# Tuning an antibody against an acyl carrier protein

The target was an acyl carrier protein from Methylobacter, and the binder was an antibody Fv with a heavy and a light chain.

Target sequence: MTPQAEHHLTRDHIFTVMQAQLKKLADSYETIPEEIHWSDSIMTDLGFDSITVVELCCAVEEALQIKELPLNQWLNEQSEKDGERYTIASFVDLVLSANAPH

Starting design: VH: EVQLVESGGGLVQPGGSLRLSCAASGFTIEDYNMNWVRQAPGKGLEWVSYIRSDGDSTYYADSVKGRFTISRDNAKNSLYLQMNSLRAEDTAVYYCARFGGPGGKRPKKYHWGQGTLVTVSS VL: DIQLTQSPSSLSASVGDRVTITCQASQDIAFLLNWYQQKPGKAPKLLIYDATKLQTGVPSRFSGSGSGTDFTFTISSLQPEDIATYYCQQLSSRYEGTFGGGTKVEIK

Predicted structure:
Amino acid sequence: MTPQAEHHLTRDHIFTVMQAQLKKLADSYETIPEEIHWSDSIMTDLGFDSITVVELCCAVEEALQIKELPLNQWLNEQSEKDGERYTIASFVDLVLSANAPH
Amino acid sequence: EVQLVESGGGLVQPGGSLRLSCAASGFTIEDYNMNWVRQAPGKGLEWVSYIRSDGDSTYYADSVKGRFTISRDNAKNSLYLQMNSLRAEDTAVYYCARFGGPGGKRPKKYHWGQGTLVTVSS
Amino acid sequence: DIQLTQSPSSLSASVGDRVTITCQASQDIAFLLNWYQQKPGKAPKLLIYDATKLQTGVPSRFSGSGSGTDFTFTISSLQPEDIATYYCQQLSSRYEGTFGGGTKVEIK
């Protein structure tokens, strides 16, 4: 674990944690790409189902030692989008916005 | 072909213990999150316990916390439920189940065993 | 705790009828709802996942709709083999997958 993970949340730190958790949750039949991009859809590009997205959310919360994210709100917002939805970038933004100062 | 086969059910007195086993075939249990779900006679389905594919994260329904322990043995490709301090309300058919997870994304692989009956009665 | 209320608890219909079952969640669960069919003495079988998506190999007469708190499961033309109890299951509670009380469907 790097010292930067323990100081404050940044987009790059959250992305790194997400990549690690995504690879742990992938299986032998649907390996995820070696390189994961900000624009990848967790569901359509990376092939995760909704149960696994909930599990990813839990794993990220634990690894970053943060409070429960408003996942259902994010899911509702993403389900209403045309085009790009459930992207890595949008989930990282969820983590940042949920942990932003007042 | 994916199969889940539960065993270890039977008749036990209140306060007793049982260990349920679930042998998996057709997939590597290590790669999947695994569940126990129970159904009391004539009643609906009740989620009991969950273990993540990492093997360290376990979760329990409030009704069984502190009494039941879920575990897996990846070398034997098997899931377990240790049930202690059993009560009459624990009487049910116990199913082992795989709900989605890694490798199960297509066709959304929800598989259940056929269940094993646990009867807690004096 | 998220509670799921299924309605009705039982129903009786004729072959060919349209059957509708509802599931209401005590709080917003987005689209994280599954529908299962369970026949007597058998394990449950997944029919619908993510509220609306048909599981592979499930006949197209089965469908689901809704999001948030109000969900509907429909059999467009009831068949004799559809006699079963149907359950909704929510998946929003991080690790708890609670179930509705079930709806028993019979042929009259």
């Amino acid at each position: 674990m790097t010292p930067q993970a323990e100081h404050h949340l940044t987009r790059d730190h959250i992305f790194t944690v997400m990549q690690a958790q995504l690879k742990k949750l992938a299986d032998s039949y649907e390996t995820i790409p070696e390189e994961i991009h900000w624009s990848d859809s967790i569901m359509t590009d990376l092939g995760f189902d909704s149960i696994t997205v909930v599990e990813l959310c839990c794993a990220v919360e634990e690894a970053l030692q943060i409070k429960e994210l408003p996942l259902n709100q994010w899911l509702n917002e993403q389900s209403e989008k045309d085009g790009e939805r459930y992207t890595i970038a949008s989930f990282v933004d969820l983590v940042l916005s949920a942990n932003a100062p007042h | 072909e994916v199969q889940l086969v539960e065993s270890g059910g039977g008749l036990v007195q209140p306060g007793g213990s049982l260990r349920l086993s679930c042998a998996a075939s057709g997939f590597t249990i290590e790669d999947y999150n695994m569940n126990w779900v129970r159904q009391a006679p004539g009643k609906g389905l009740e989620w009991v316990s969950y273990i993540r594919s990492d093997g360290d994260s376990t979760y329990y329904a409030d009704s069984v916390k502190g009494r039941f322990t879920i575990s897996r043995d990846n070398a034997k490709n098997s899931l377990y439920l240790q049930m202690n301090s059993l009560r009459a309300e624990d009487t049910a058919v116990y199913y082992c189940a795989r709900f989605g997870g890694p490798g199960g994304k297509r066709p959304k692989k929800y598989h259940w065993g056929q269940g094993t009956l646990v009867t807690v009665s004096s | 705790d998220i509670q799921l209320t299924q309605s009705p608890s039982s129903l009786s219909a004729s072959v060919g009828d349209r059957v509708t079952i509802t599931c209401q969640a005590s709080q917003d669960i987005a689209f994280l709802l599954n529908w299962y069919q369970q026949k007597p003495g058998k394990a449950p079988k997944l029919l619908i996942y993510d509220a609306t998506k048909l599981q592979t190999g499930v006949p197209s007469r089965f469908s689901g709709s809704g999001s948030g708190t109000d969900f509907t499961f429909t059999i467009s033309s009831l068949q004799p083999e559809d006699i079963a109890t149907y359950y909704c299951q929510q998946l929003s509670s991080r690790y708890e997958g609670t179930f509705g009380g079930g709806t028993k469907v019979e042929i009259k």

The site was largely helical, combining acidic target residues (Asp49, Glu55, Glu61, Glu62) with hydrophobic ones (Ile51, Val54, Leu75) and polar ones (Ser50, Asn72, Asn76).

All structures and binding outcomes here were computed, not measured. Numbering is sequential along each chain, and each trial is compared with the parent, the best design up to that point.

## Trial 1

Light Ile29Asn made a far poorer predicted binder. The isoleucine, in CDR-L1, had only grazed target Asn72, and the variant could not be placed reliably. Direct contacts do not explain the drop, but the hydrophobic side chain may have supported the loop from within.

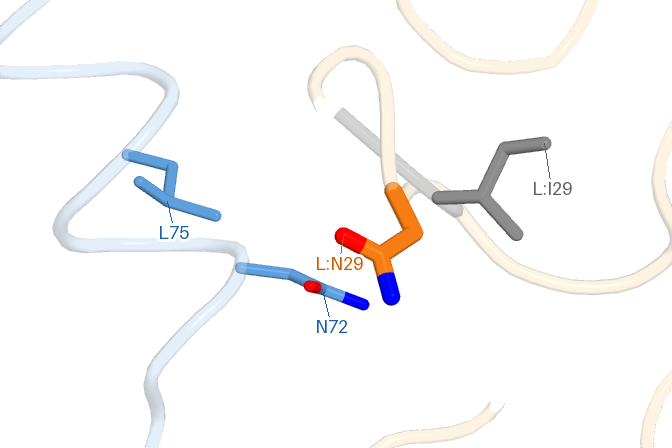
Light Ile29Asn is overlaid on the parent's pose near target Asn72 and Leu75, with the old side chain gray, the new one orange and target residues blue. Throughout, dashed lines are the polar contacts of just the one model drawn; a bond that most other predictions lack is treated as absent in the text.

## Trial 2

Light Ile29Ser also gave a far poorer predicted binder, with no dependable pose. Two different polar replacements had now fared alike, suggesting that this position needed hydrophobic bulk despite its minimal contact with the target.

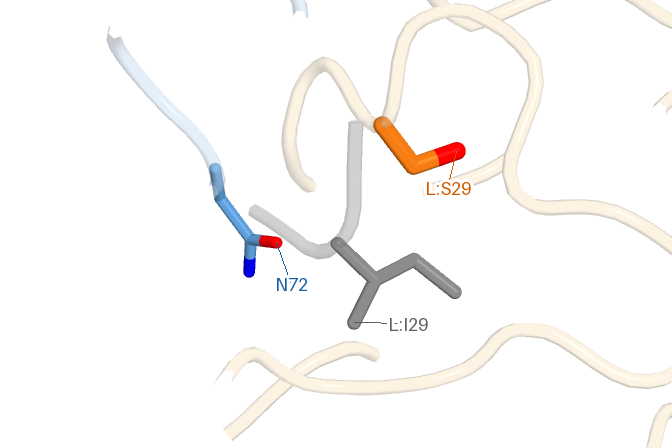
Light Ile29Ser is shown beside target Asn72.

## Trial 3

With light Arg94Ser, the design became a much poorer predicted binder. This CDR-L3 arginine had formed salt bridges with target Glu61 and Glu68, lain against Cys58 and hydrogen-bonded to the Leu69 backbone. The variant's pose was uncertain, but serine has neither the charge nor the reach to do the same work.

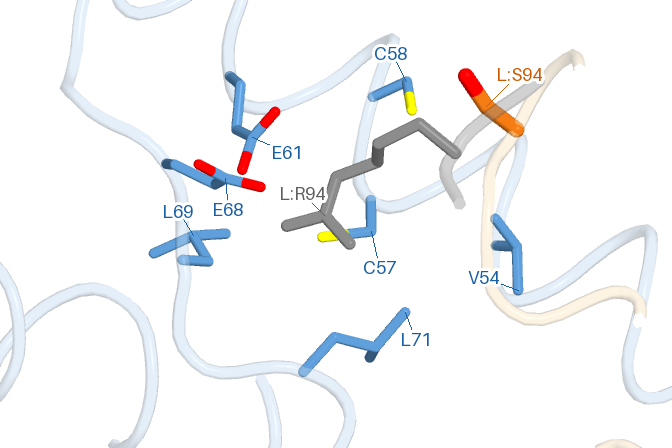
Light Arg94Ser is shown with target Cys58, Glu61, Glu68 and Leu69.

## Trial 4

Heavy Arg52Ser, light Phe31Ile and light Arg94Ser together produced a far poorer predicted binder that could not be positioned with confidence. Heavy Arg52 had paired with target Glu62, and light Phe31 had rested against target Leu75 and Tyr86. Since light Arg94Ser was already very damaging alone, the cost of the other mutations remained unknown.

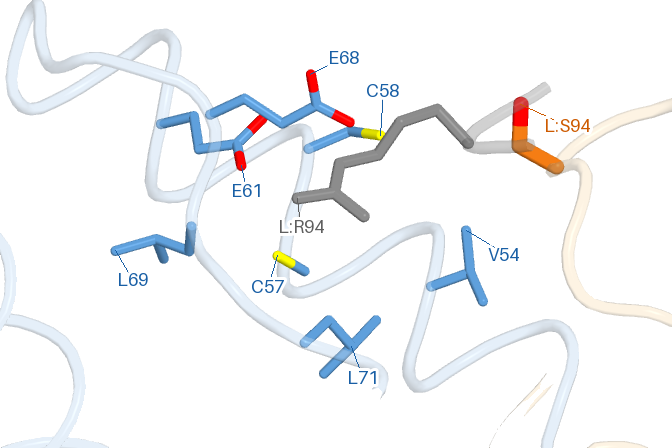
Light Arg94Ser appears among target Cys58, Glu61 and Glu68.

## Trial 5

Light Arg94Phe yielded a poorer predicted binder. The ring settled against target Val54, Glu55 and Cys58, but arginine's salt bridges and backbone hydrogen bond were gone, and light Phe31 lost target Tyr86. The decline was smaller than with serine, so the ring's packing may have partly made up for the missing polar bonds.

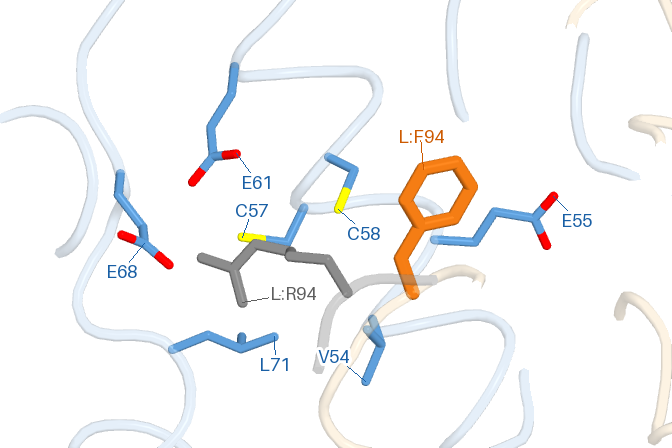
Light Arg94Phe is shown with target Val54, Glu55, Cys58 and Glu61.

## Trial 6

Light Leu32Val made a better predicted binder and became the parent. In CDR-L1, leucine had contacted target Ser50 and Leu75, whereas valine kept Ser50 and met Ile51 and Val54. Across the interface, heavy Pro102 gained contact with target Phe48 and Thr52, and heavy Tyr110 gained a hydrogen bond to target Asp49. The shorter, still hydrophobic side chain probably let both chains seat more snugly.

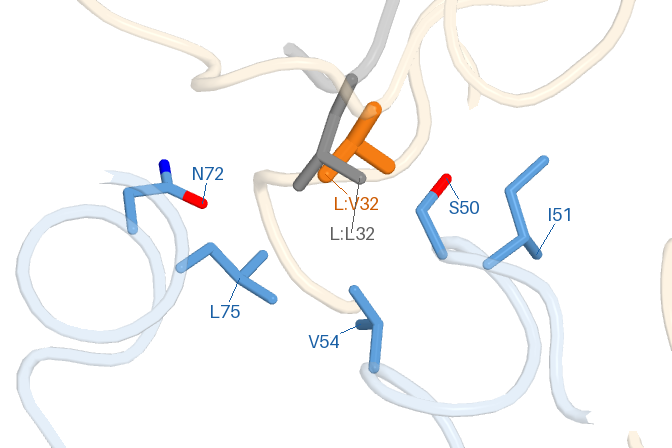
Light Leu32Val is shown with target Ser50, Ile51, Val54 and Leu75.

## Trial 7

Combining heavy Gly104Asn, light Ala30Leu and light Ser92Met gave a far poorer predicted binder with no trustworthy pose. Light Ala30 had sat against target Asn72 and Leu75, while the glycine and serine had only skimmed the target. Each mutation added bulk, so crowding is plausible, though none could be singled out.

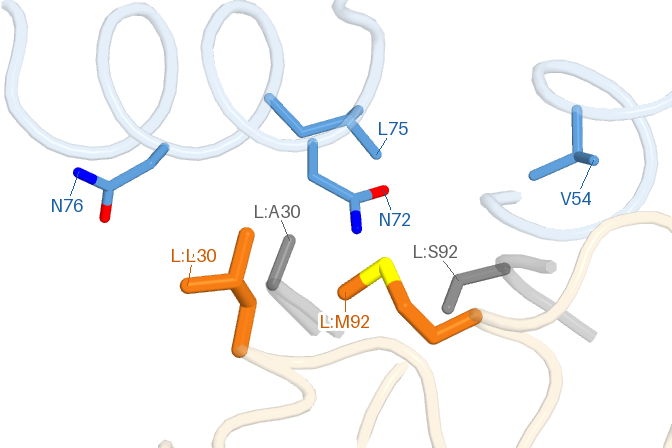
Light Ala30Leu and Ser92Met are shown near target Val54, Asn72, Leu75 and Asn76.

## Trial 8

Heavy Gly55Ser, Pro102Ala and Lys108Leu left predicted binding about the same, and the parent stayed. The new serine reached target Glu62. The alanine kept proline's contact with target Phe48 and added Ala26, but gave up Leu25, Tyr29 and Thr52. The leucine found no steady partner, where lysine had just brushed target Tyr29. Gains and losses may have cancelled.

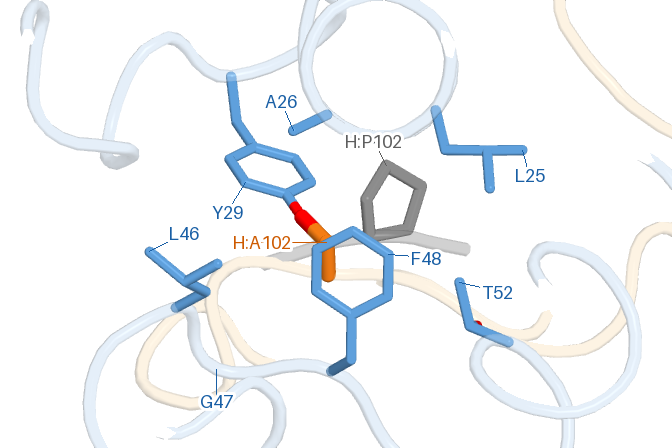
Heavy Pro102Ala is shown with target Leu25, Ala26, Tyr29 and Phe48.

## Trial 9

Heavy Tyr32Arg, Asp54Glu and Arg98Leu produced a better predicted binder, and all were carried forward. In CDR-H1, the tyrosine had leaned on target Tyr29; arginine instead met Ser28 and formed a salt bridge with Glu55. In CDR-H2, the aspartate had hovered near target Ala59 and the like-charged Glu62, while the longer glutamate paired with Lys24. The new leucine only grazed target Tyr29, and heavy Pro102 lost target Thr52. Better charge pairing is a likely reason for the gain, but no mutation was tested alone.

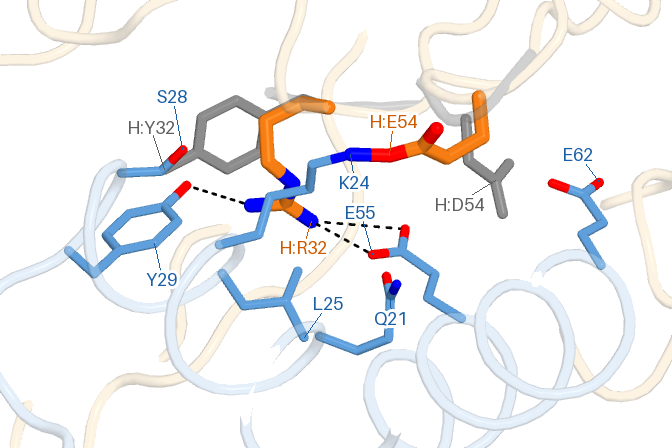
Heavy Tyr32Arg and Asp54Glu are shown with target Lys24, Ser28, Tyr29, Glu55 and Glu62.

## Trial 10

The variant with heavy Asn33Ser, heavy Gly100Arg and light Ala30Phe was a far poorer predicted binder. Locally it looked attractive: the serine hydrogen-bonded to target Glu55, the arginine formed a salt bridge there, and the phenylalanine covered target Leu75, Asn76 and Ser79.

However, heavy Gly101 and Gly103 lost their backbone hydrogen bonds to target Thr52 and Gly47, heavy Pro102 left target Leu25, and heavy Asp56 approached the like-charged target Glu62. Added bulk may have dislodged CDR-H3, costing more than the new contacts returned.

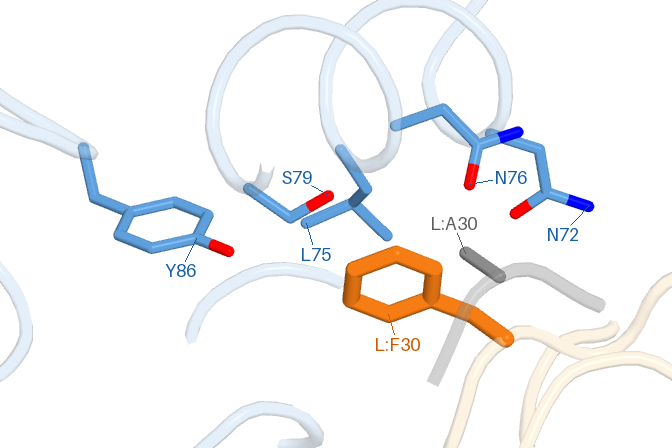
Light Ala30Phe is shown with target Asn72, Leu75, Asn76 and Ser79.

## Trial 11

Heavy Arg32Tyr, heavy Phe99Lys and light Arg94Leu resulted in a much poorer predicted binder whose placement was unresolved. The mutations removed the arginines paired with target Glu55 and Glu61, and put a charge where phenylalanine had met the hydrophobic target Ile51. Any of these could have contributed.

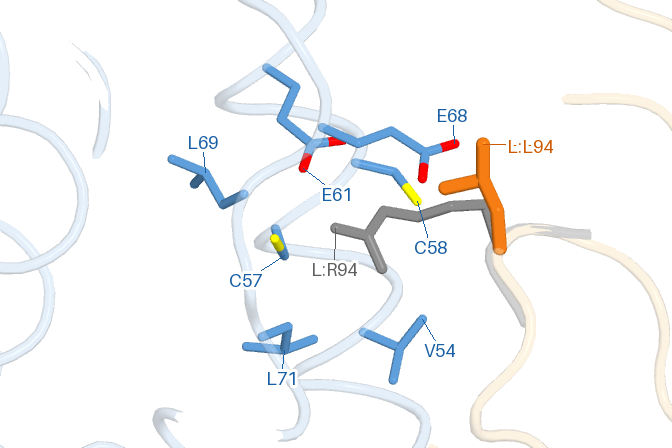
Light Arg94Leu is overlaid on the parent's pose near target Cys58, Glu61, Glu68 and Leu69.

## Trial 12

Light Ser92Phe was neither a better nor a poorer predicted binder, and it was not kept. This CDR-L3 position exchanged a hydrogen bond to target Asn72 for ring contact with Leu71 and Asn72, while heavy Pro102 regained target Thr52. There was apparently room for a large side chain, but the trade was roughly even.

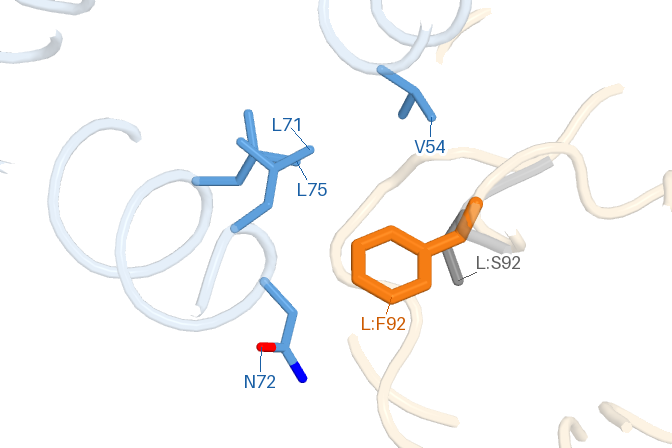
Light Ser92Phe is shown beside target Leu71 and Asn72.

## Trial 13

Heavy Gly101Leu, heavy Gly104Ser and light Asp28Tyr added up to a poorer predicted binder. The tyrosine preserved aspartate's hydrogen bonds to target Asn72 and Asn76, although light Ala30 lost target Leu75. The serine made only glancing contacts. The leucine lacked the backbone hydrogen bond that glycine had made to target Thr52, a plausible but unproven cause of the decline.

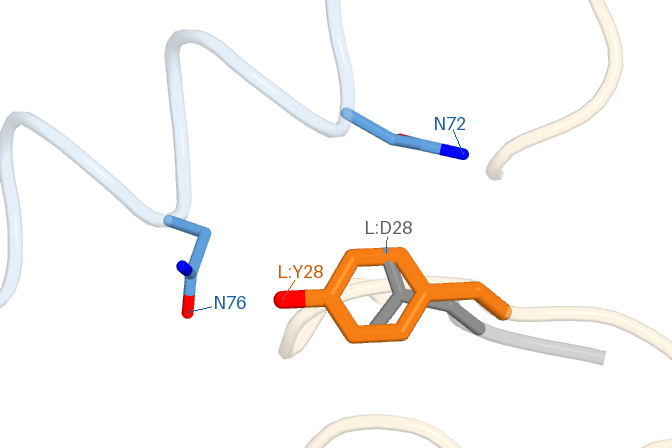
Light Asp28Tyr is shown with target Asn72 and Asn76.

## Trial 14

With heavy Asn33Ser, heavy Glu54Arg and light Ala30Ile, the Fv was a far poorer predicted binder and had no reliable pose. The asparagine had touched target Glu55. Reversing the glutamate's charge removed the partner of target Lys24, and isoleucine may have crowded target Asn72 and Leu75. The separate effects could not be distinguished.

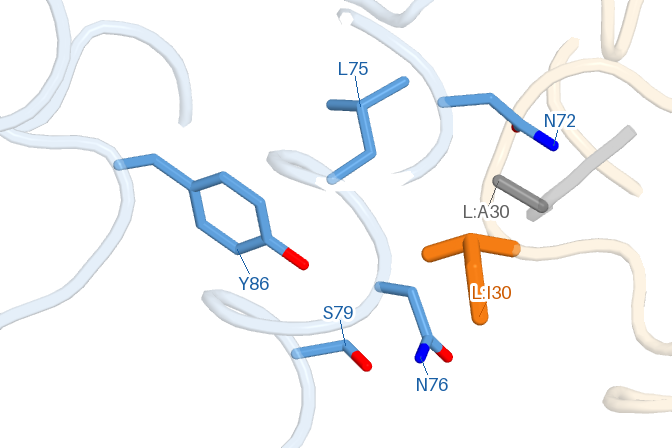
Light Ala30Ile is shown near target Asn72, Leu75 and Asn76.

## Trial 15

Heavy Pro102Thr, light Ser92Lys and light Arg94Glu led to a much poorer predicted binder of uncertain orientation. The proline had nestled among target Leu25, Tyr29 and Phe48, and the serine had hydrogen-bonded to target Asn72. The new glutamate would probably be repelled by target Glu61 and Glu68, consistent with the earlier losses on replacing that arginine.

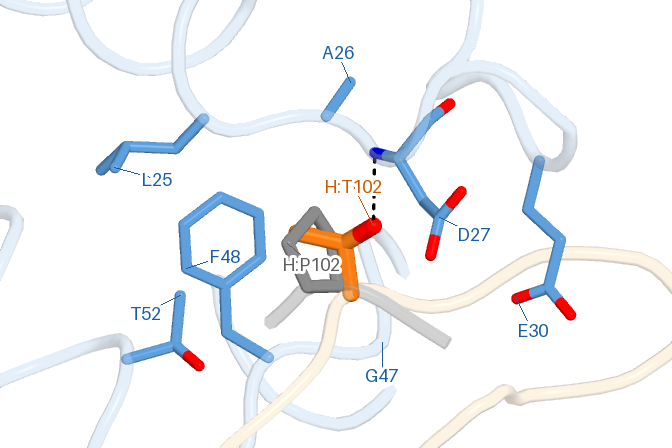
Heavy Pro102Thr is shown with target Leu25, Phe48 and Thr52.

## Trial 16

Introducing heavy Arg32Tyr, heavy Gly104Ser and light Phe31Trp made a far poorer predicted binder, again without a credible pose. Restoring tyrosine removed the charge that had paired with target Glu55. Tryptophan may also have been too large for phenylalanine's place among target Met43, Ser50, Leu75 and Tyr86. The glycine had only skirted target Leu46 and Gly47, though its flexibility could have mattered.

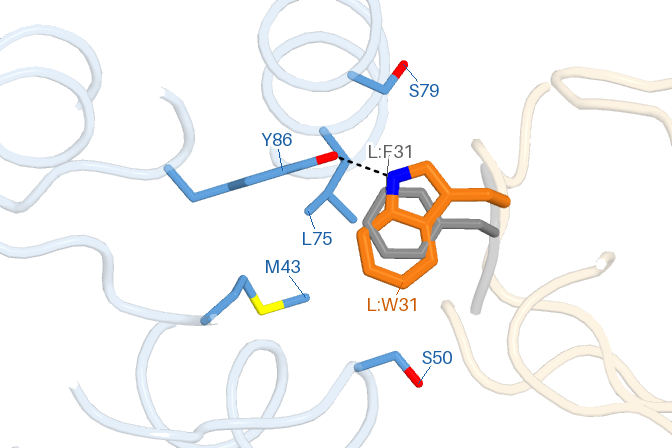
Light Phe31Trp is shown among target Met43, Ser50, Leu75 and Tyr86.

## Trial 17

Heavy Arg52Gly, light Asp50Pro and light Leu91Met gave a much poorer predicted binder. Glycine gave up arginine's contact with target Cys58 and its salt bridge with Glu62. In CDR-L2, proline touched target Ile51 but did not replace aspartate's hydrogen bonds to the Ser50 side chain and backbone. Methionine met target Ile51, as leucine had. Heavy Gly101 also lost its bond to target Thr52, so missing polar interactions seem the likeliest explanation.

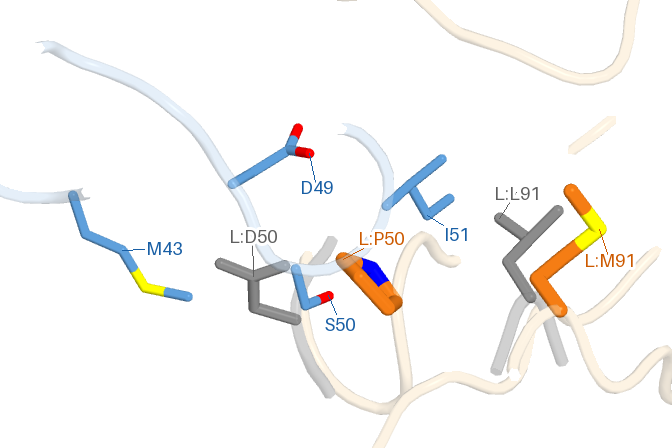
Light Asp50Pro and Leu91Met are shown with target Asp49, Ser50 and Ile51.

## Trial 18

Light Ile29Ser, repeated in the current parent, again made a far poorer predicted binder. Serine brushed target Asn72 just as isoleucine had, but the neighboring light Asp28 lost its hydrogen bonds to target Asn72 and Asn76, and heavy Lys108 lost target Asp49. This supported the inference that the isoleucine held CDR-L1 in shape so that other residues could engage.

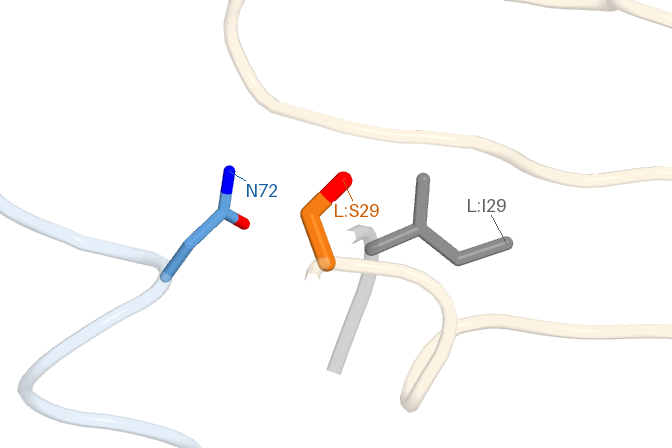
Light Ile29Ser appears next to target Asn72.

## The resulting design

The best design came from trial 9 and carried light Leu32Val with heavy Tyr32Arg, Asp54Glu and Arg98Leu. It was a far better predicted binder than the start, with moderate confidence in its modelled interface.

Final sequence: VH: EVQLVESGGGLVQPGGSLRLSCAASGFTIEDRNMNWVRQAPGKGLEWVSYIRSEGDSTYYADSVKGRFTISRDNAKNSLYLQMNSLRAEDTAVYYCALFGGPGGKRPKKYHWGQGTLVTVSS VL: DIQLTQSPSSLSASVGDRVTITCQASQDIAFVLNWYQQKPGKAPKLLIYDATKLQTGVPSRFSGSGSGTDFTFTISSLQPEDIATYYCQQLSSRYEGTFGGGTKVEIK

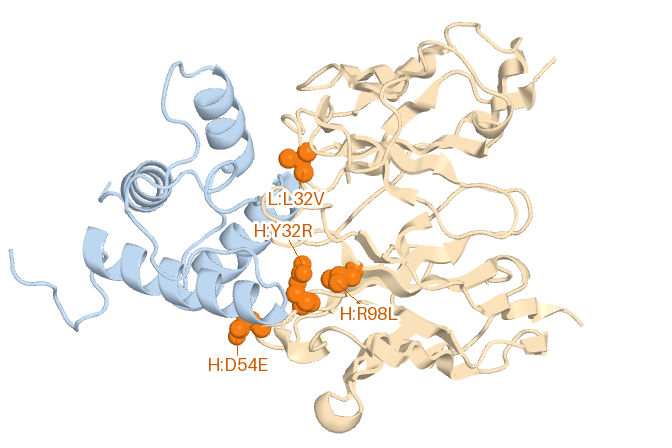
The whole final complex is shown with the target pale blue, the binder pale orange and the side chains that differ from the start as orange spheres.

## What this target wants from a binder

The predictions favor long, positive side chains facing the target's glutamates: light Arg94 at Glu61, heavy Arg52 at Glu62 and heavy Arg32 at Glu55, complemented by heavy Glu54 at target Lys24. The evidence is firmest for light Arg94, the only one of these mutated alone.

They also favor well-fitted hydrophobic residues: a compact valine at light 32 near target Val54, phenylalanine at light 31 near target Leu75, and isoleucine at light 29, apparently as loop support. Hydrogen bonds complete the favored interface, from light Asp50 to target Ser50, from light position 28 to target Asn72 and Asn76, and from the backbones of heavy Gly101 and Gly103 to target Thr52 and Gly47.

The predictions argue against small polar residues at light 29 and against losing the positive charge at light 94. Less certainly, because these mutations came in combinations, they disfavor extra bulk at light 30 and at heavy 100 and 101, even where it creates new contacts.